# Fitting a minibinder to an MmcQ-like protein

A binder at this site must cover greasy side chains while satisfying the charged and polar groups beside them. The target, an MmcQ-like protein from Alteromonadales, offers a surface of strands and loops on which aromatic rings and methionines lie among lysines, aspartates and exposed backbone. Covering nonpolar surface is generally favorable, but taking water away from a polar group is costly unless a new partner replaces it.

Target sequence: MNYEELKAYLLAKPFATLDFPFGDDVSVFKVKNKMFALVGTRNNVMMINLKCDPDEAAALCDIYSAITPGYHMDKKHWISLYFDGSVADSETMRLIDNSFNLVISKLSKKEQLSIRLLNHVT

Starting design, a minibinder of 66 residues: MKGLSKKRQKQIREFLAQLKDMGSRLPDDRLLYGFRVYVSANVGEEVYSEEELALIKEALIEEQKQ

A model of the two together, with the target as the first chain:
């Protein structure tokens, strides 16, 4: 999966926006102004930071060498996934979906309703 | 970092370390926004007074110069 494919998938999420709060080379994806993904480059490899359930994060880090505790993020609740070819695109998409859902679960009930209503229209 | 708690001082240093490791350096007028996004993602939503925001912005500017 290349950057343009990744960006398209992330921006397809309801109310997703792209921002550059950490500089132009780091893409931050938000829902209702809360970050659910950060895409950047480390050691010349594209990487994504995603919010993750702490127990799953620990298991993923044990299973995949390309998945580590979040780089410069809360290591208990975030993972870093490196696009080195070892993680299937379907697994990456699942982890993106999980990050988005975790972030929206912390939004107000009004905001969660807006997201659900948009999903019914689309 | 005058007038800021130890918690805030640590957050400022960690945020700026992240920027440096990404090869990023932000203009003075963008540091506070970046900091607030960083804290929101890692800790959650926080409430700030106008006085605290001014102190944080001054500290971000000064610490990034180092």
């Amino acid at each position: 999966m290349n950057y343009e494919e990744l960006k398209a998938y992330l921006l397809a999420k309801p109310f997703a926006t792209l921002d550059f709060p950490f500089g132009d080379d780091v893409s931050v994806f938000k829902v209702k102004n809360k970050m659910f993904a950060l895409v950047g480059t480390r050691n010349n490899v594209m990487m994504i930071n995603l919010k993750c359930d702490p127990d799953e994060a620990a298991a993923l880090c044990d299973i995949y060498s390309a998945i580590t505790p979040g780089y410069h993020m809360d290591k208990k609740h975030w993972i870093s996934l490196y696009f080195d070819g070892s993680v299937a695109d379907s697994e990456t998409m699942r982890l993106i979906d999980n990050s988005f859902n975790l972030v929206i679960s912390k939004l107000s009930k009004k905001e969660q309703l807006s997201i659900r209503l948009l999903n019914h229209v689309t | 970092m005058k007038g800021l708690s130890k918690k805030r001082q640590k957050q400022i240093r960690e945020f700026l370390a992240q920027l440096k490791d990404m090869g990023s350096r932000l203009p003075d007028d963008r540091l506070l926004y970046g900091f607030r996004v960083y804290v929101s993602a890692n800790v959650g939503e926080e409430v700030y007074s106008e006085e605290e925001l001014a102190l944080i912005k001054e500290a971000l500017i000064e610490e990034q110069k180092q």

The binder meets the site mainly through two helices and the loop between them. Each mutant below is made from the best design so far, initially the starting design, and is compared with it. All structures and effects on binding come from computation, not from experiment.

Mutant 1. Y33N is predicted to be tolerated, leaving binding about the same. In the binder's second helix, Tyr33 hydrogen-bonds to the target's Asp19 and Lys30 and rests against its Asp19 and Pro21. Asparagine keeps only the bond to Asp19. Elsewhere, binder Met22 gains contact with target His72, while binder Ala41 parts from target Met35. The gain may offset the losses, but with no net advantage the change is not kept.

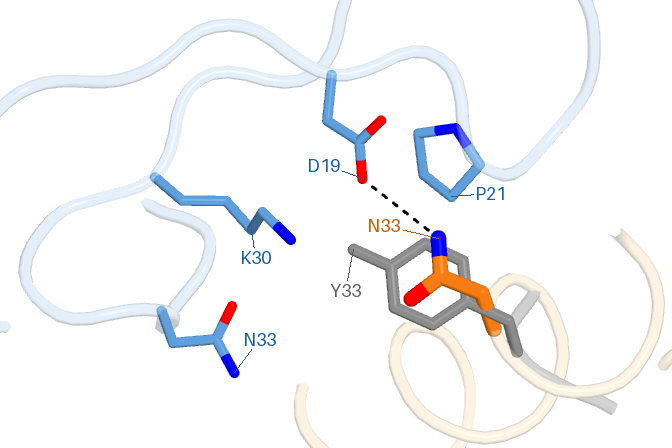
Y33N beside target Asp19, Pro21, Lys30 and Asn33, with the old side chain gray, the new one orange and target residues blue. Here and below, any dashes link polar atoms that lie close in one sampled model; the text follows the consensus of the predictions, so the two can differ.

Mutant 2. D21F is predicted to improve binding. Asp21, in the binder's first helix, touches target His72 and hydrogen-bonds to it. Phenylalanine instead lies against target Arg42 and Tyr71, with a backbone hydrogen bond to Arg42. Binder Met22 also reaches target Gly40 and Met47, and binder Tyr38 bonds to the backbone of target His72. A broad nonpolar side chain probably suits the flat faces of arginine and tyrosine. This becomes the best design so far.

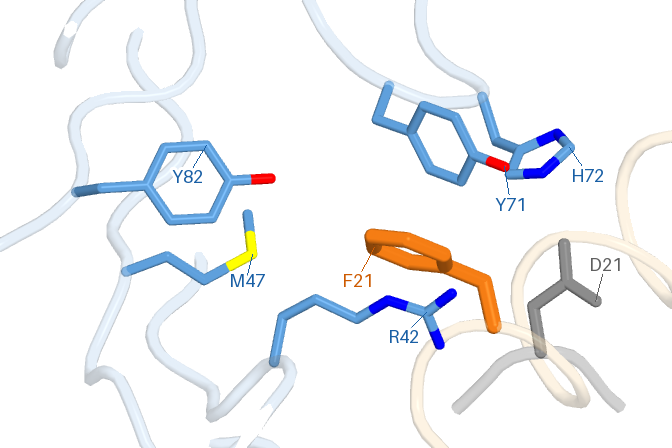
D21F with target Arg42, Met47, Tyr71, His72 and Tyr82.

Mutant 3. A17K is expected to hurt binding badly. The small Ala17 of the binder's first helix sits against target His72, whereas lysine finds no lasting partner. Binder Met22 also trades the target's Val26, Gly40 and Met47 for its Phe22. The long, charged side chain may disturb how this helix settles, so that the cost appears at another residue. Alanine stays.

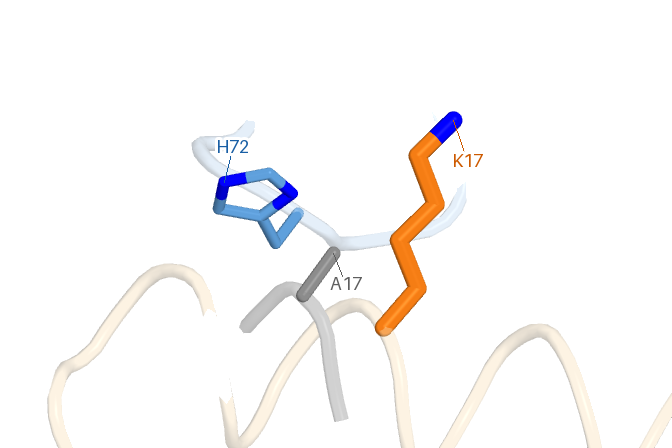
A17K beside target His72.

Mutant 4. A17F is predicted to make little difference. Phenylalanine also gives up alanine's contact with target His72, so that loss alone is unlikely to explain the lysine result. Binder Phe21 lets go of target Arg42, and binder Met22 leaves target Gly40. In possible compensation, Met22 gains target Phe22 and His72 while holding on to Val26, and binder Gln18 hydrogen-bonds to that histidine. The change is set aside.

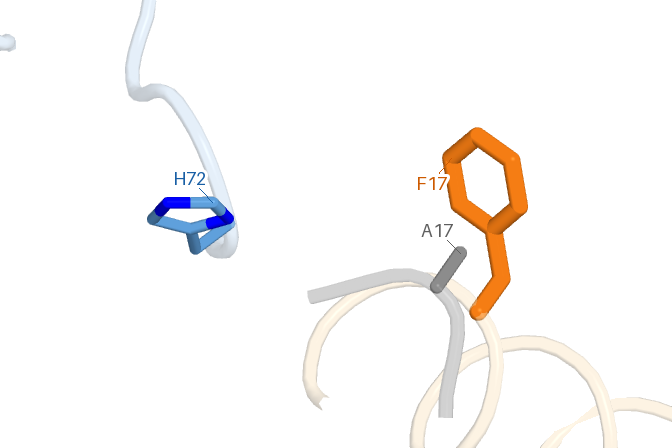
A17F beside target His72.

Mutant 5. R30E is predicted to be severely damaging. Arg30, in the binder's second helix, only grazes target Phe20 in the best design so far. The mutant cannot be placed reliably on the target, so its contacts offer no explanation. Reversing the charge near a stretch of the target that includes Asp19 and Asp24 could be unfavorable, though that is conjecture. Arginine is retained.

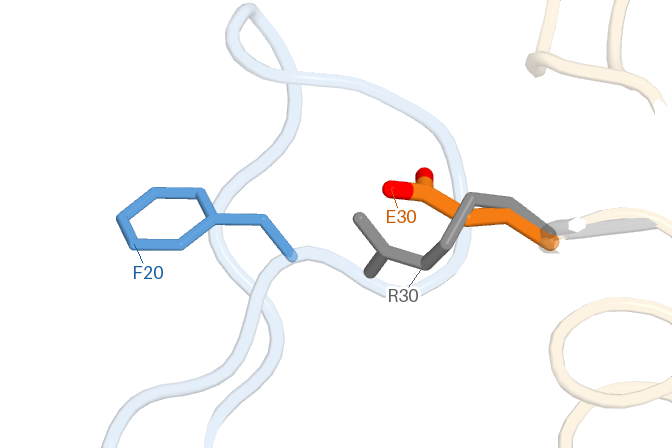
R30E near target Phe20, with the mutant laid onto the earlier design's pose.

Mutant 6. Y33A is expected to impair binding greatly. Alanine has neither the ring nor the hydroxyl with which binder Tyr33 engages target Asp19, Pro21 and Lys30, and no trustworthy bound arrangement emerges. Since asparagine is tolerated in the starting design, some polar contact may be needed here, although the two mutants have different parents. Tyrosine remains.

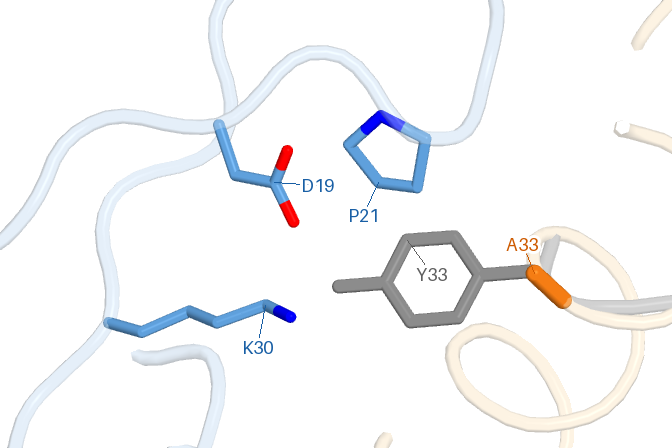
Y33A laid onto the earlier design's pose, with target Asp19, Pro21 and Lys30.

Mutant 7. With K20R, predicted binding is essentially unchanged. Neither lysine nor arginine at this position in the binder's first helix makes a persistent contact with the target, and both carry a positive charge. Binder Met22 loses its contact with target Met47 at no evident cost. The change is not carried forward.

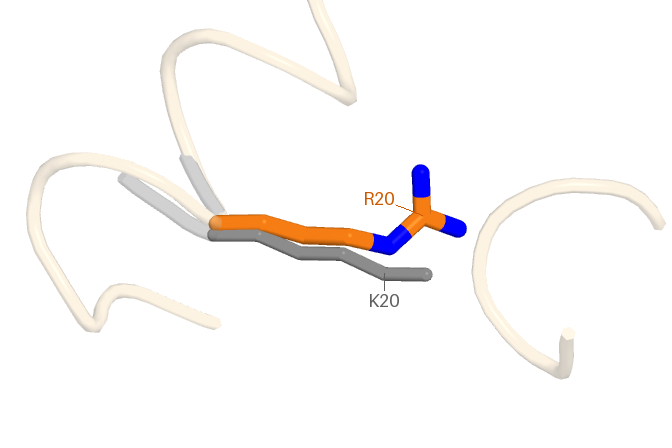
K20R, with no target residue close enough to be drawn.

Mutant 8. Q18R is predicted to impair binding. In the binder's first helix, arginine leans on target His72 just as glutamine does. However, the backbone hydrogen bond between binder Phe21 and target Arg42 disappears, as does the contact of binder Met22 with target Met47. Arginine seems to bring a charge into partly nonpolar surroundings without earning a new interaction, and it is dropped.

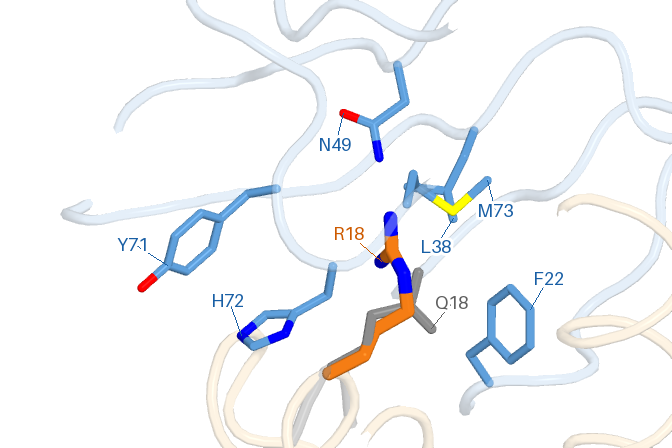
Q18R among target Phe22, Leu38, Asn49, Tyr71, His72 and Met73.

Mutant 9. L19V is expected to hurt. Both side chains reach target Phe22 from the binder's first helix, but with valine, Ser24 in the binder's loop loses its hydrogen bond to the backbone of that phenylalanine. Binder Phe21 also loses its backbone bond to target Arg42, and binder Met22 leaves target Met47. Valine is shorter and branches closer to the backbone, which may shift the helix. Leucine stays.

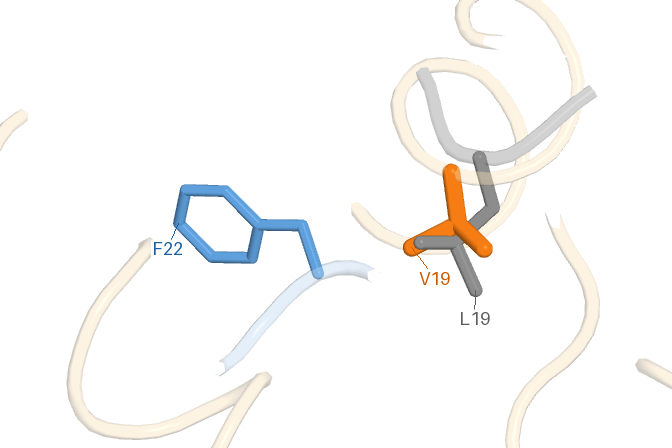
L19V beside target Phe22.

Mutant 10. S40E is predicted to be advantageous. Ser40, in the binder's second helix, scarcely reaches target Lys34. The longer glutamate lies along that lysine and forms a salt bridge with it. No other contacts change, so the benefit probably comes from bringing a negative charge within reach of a positive one. Glu40 joins Phe21 in the best design so far.

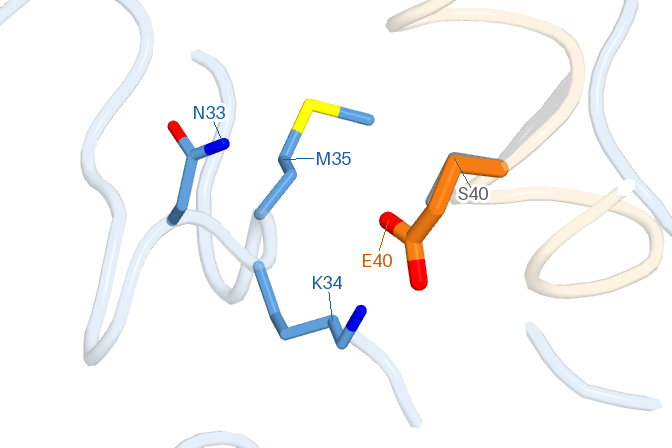
S40E with target Asn33, Lys34 and Met35.

Mutant 11. F21V is predicted to be damaging. Binder Phe21 now lies against target Arg42, Tyr71 and His72. Valine keeps the tyrosine and histidine but loses both the packing and the backbone bond with Arg42, suggesting that it is too short to span this patch. Binder Tyr38 also stops packing against target His72. New contacts from binder Gln18 to target His72 and binder Met22 to target Phe22 evidently do not compensate, and phenylalanine is kept.

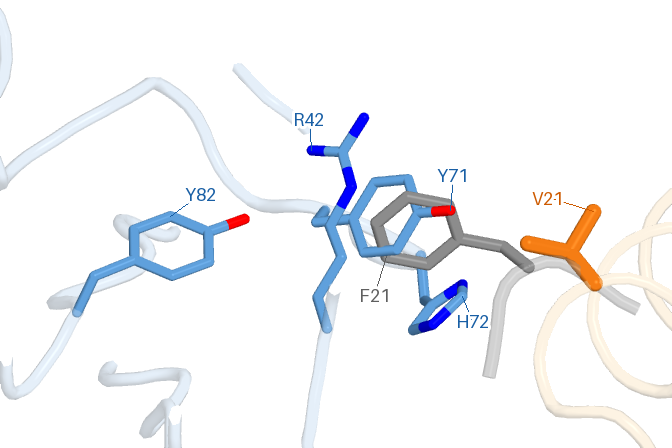
F21V with target Arg42, Tyr71, His72 and Tyr82.

Mutant 12. Y33D is expected to hurt severely. The mutant's position on the target is too uncertain for its contacts to be read. Aspartate removes the ring that covers target Pro21 and would put a negative charge near target Asp19. Lost packing and repulsion are therefore plausible causes, even with target Lys30 nearby. The change is discarded.

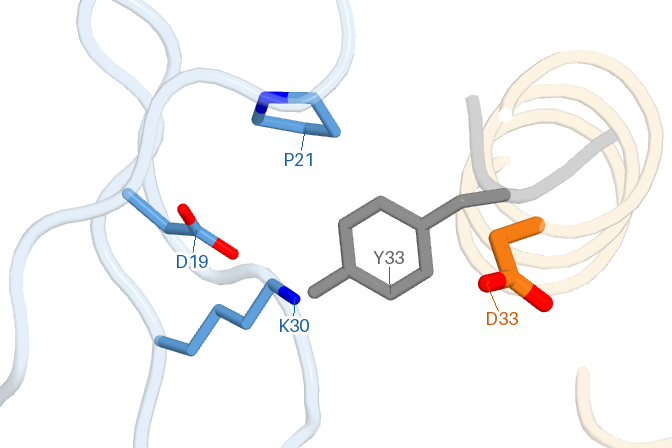
Y33D with target Asp19, Pro21 and Lys30.

Mutant 13. Y33K is predicted to impair binding. Lysine forms a salt bridge with target Asp19, but gives up tyrosine's hydrogen bond to target Lys30 and its packing against Asp19 and Pro21. The complementary charge may be why the penalty is milder than with aspartate. Even so, a salt bridge does not appear to replace everything the ring and hydroxyl do, and Tyr33 stays in the binder.

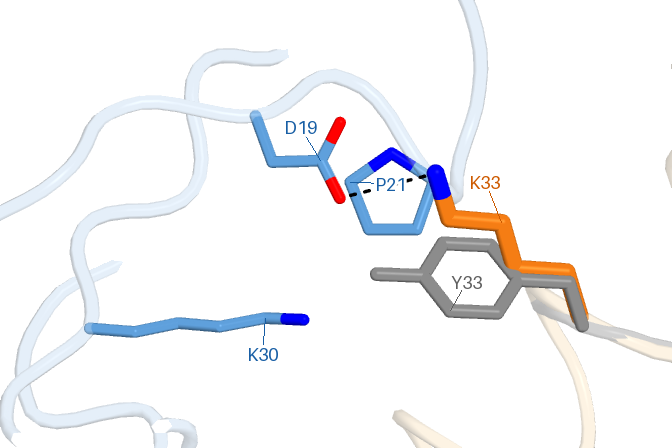
Y33K with target Asp19, Pro21 and Lys30.

Mutant 14. Y33N, now made in a binder carrying Phe21 and Glu40, is predicted to be strongly damaging. This time asparagine merely brushes target Pro21 and makes none of tyrosine's hydrogen bonds, not even the one to target Asp19 seen in mutant 1. Binder Tyr38 also loses its packing against target His72, while binder Met22 gains target Phe22. The missing bond may explain the different outcome. Tyrosine is kept, and the lesson is that tolerance in one design need not transfer to another.

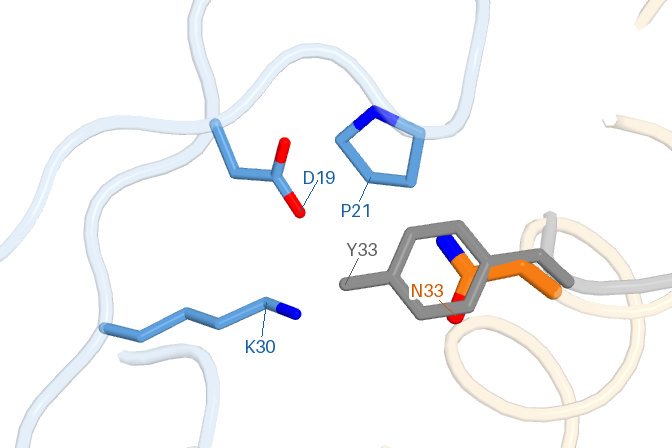
Y33N with target Asp19, Pro21 and Lys30.

Mutant 15. M22Q is expected to impair binding sharply. From the binder's first helix, Met22 settles against target Val26, Leu38 and Gly40. Glutamine retains only Val26, and binder Phe21 loses its backbone bond to target Arg42. The two side chains are similar in length, so the likely problem is a polar amide on a surface suited to methionine's greasy thioether. Methionine remains.

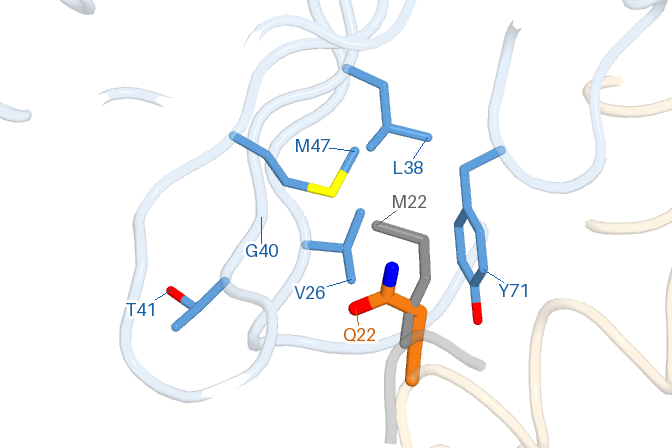
M22Q among target Val26, Leu38, Gly40, Thr41, Met47 and Tyr71.

Mutant 16. Q18F is predicted to improve binding greatly. Where binder Gln18 touches only target His72, phenylalanine keeps that contact and extends to target Phe22, Leu38 and Met73. The ring appears to fill a largely hydrophobic space that neither glutamine nor arginine makes use of. A polar residue with little to do beside nonpolar surface can be a good place to try a ring. This mutant becomes the best design so far.

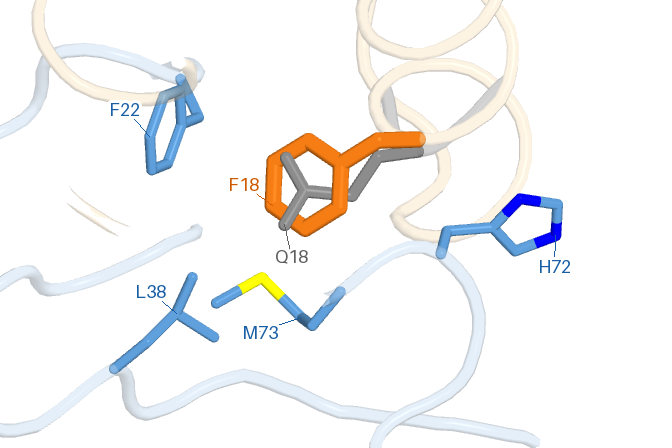
Q18F with target Phe22, Leu38, His72 and Met73.

Mutant 17. M22S is expected to hurt. Binder Met22 rests on target Val26 and Leu38, whereas serine holds no stable contact. Its neighbors suffer too: binder Phe18 loses target Met73, and binder Phe21 loses its packing and backbone bond with target Arg42. Together with the glutamine result, this suggests that the position needs both reach and nonpolar character. The change is not kept.

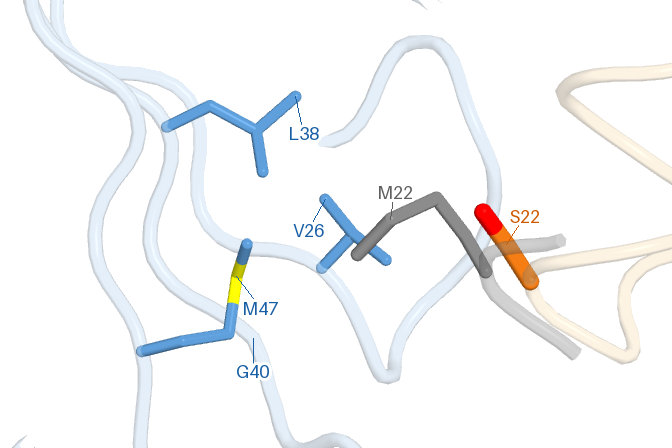
M22S with target Val26, Leu38, Gly40 and Met47.

Mutant 18. F21I is predicted to be damaging. Like valine, isoleucine touches target Tyr71 and His72 but lacks phenylalanine's packing and backbone bond with target Arg42. Binder Phe18 also slips away from target Met73. Hydrophobicity alone seems insufficient here when the side chain is compact and branches near the backbone. Phenylalanine stays.

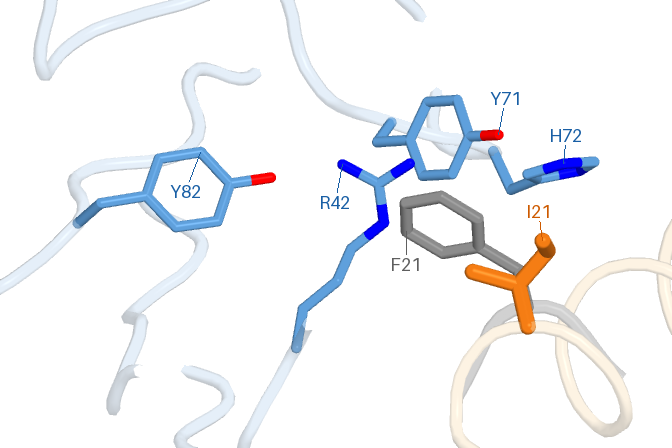
F21I with target Arg42, Tyr71, His72 and Tyr82.

Mutant 19. F21M is predicted to be tolerated, with no clear gain or loss. Methionine gives up the backbone bond to target Arg42 but still lies against Arg42, Tyr71 and His72. Binder Ala17 gains contact with target His72, and binder Met22 with target Arg42. Among the changes at this position, reaching the arginine thus seems to matter more than aromaticity or the hydrogen bond, although mutant 4 suggests that other contacts can make up for losing it. Phe21 is retained.

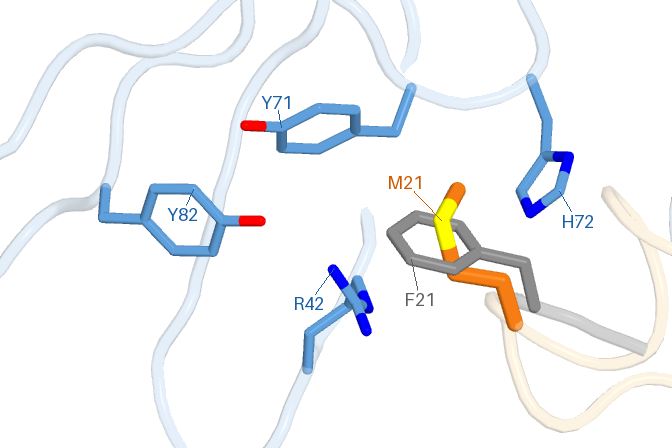
F21M with target Arg42, Tyr71, His72 and Tyr82.

The best design overall is mutant 16, which carries D21F, S40E and Q18F and is predicted to bind far better than the starting design.

Final sequence: MKGLSKKRQKQIREFLAFLKFMGSRLPDDRLLYGFRVYVEANVGEEVYSEEELALIKEALIEEQKQ

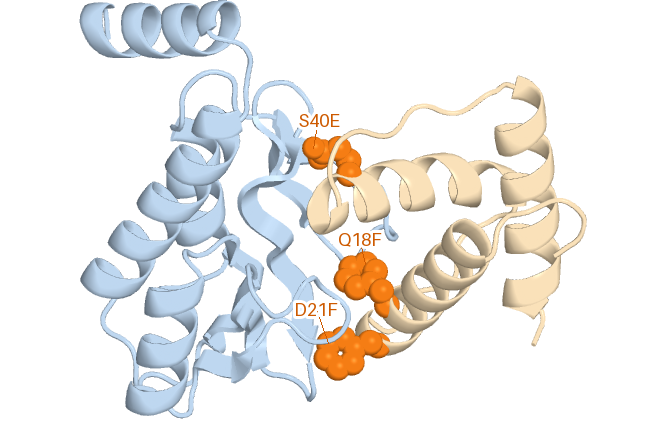
The final complex, with the target pale blue, the binder pale orange and the side chains changed by Q18F, D21F and S40E as orange spheres.

Against this target, the predictions favor a first helix with large nonpolar side chains. Binder position 18 does best with phenylalanine, against target Phe22, Leu38, His72 and Met73. Position 21 takes phenylalanine or methionine, long enough to span target Arg42, Tyr71 and His72, and position 22 favors methionine over target Val26 and Leu38. Leucine is preferred to valine at binder position 19, where it surrounds target Phe22 together with the binder's Phe15, Leu26, Val37 and Tyr38, whose own preferences are untested.

On the second helix, the predictions favor well-matched polar groups: Tyr33 to pack and hydrogen-bond at target Asp19, Pro21 and Lys30, Glu40 to pair with target Lys34, and Arg30, which bonds to the backbone of target Phe20 in the final model. In the binder, they disfavor a positive charge at 17 or 18, compact branched side chains at 19 or 21, polar ones at 22, a negative charge at 30, and giving up the tyrosine at 33.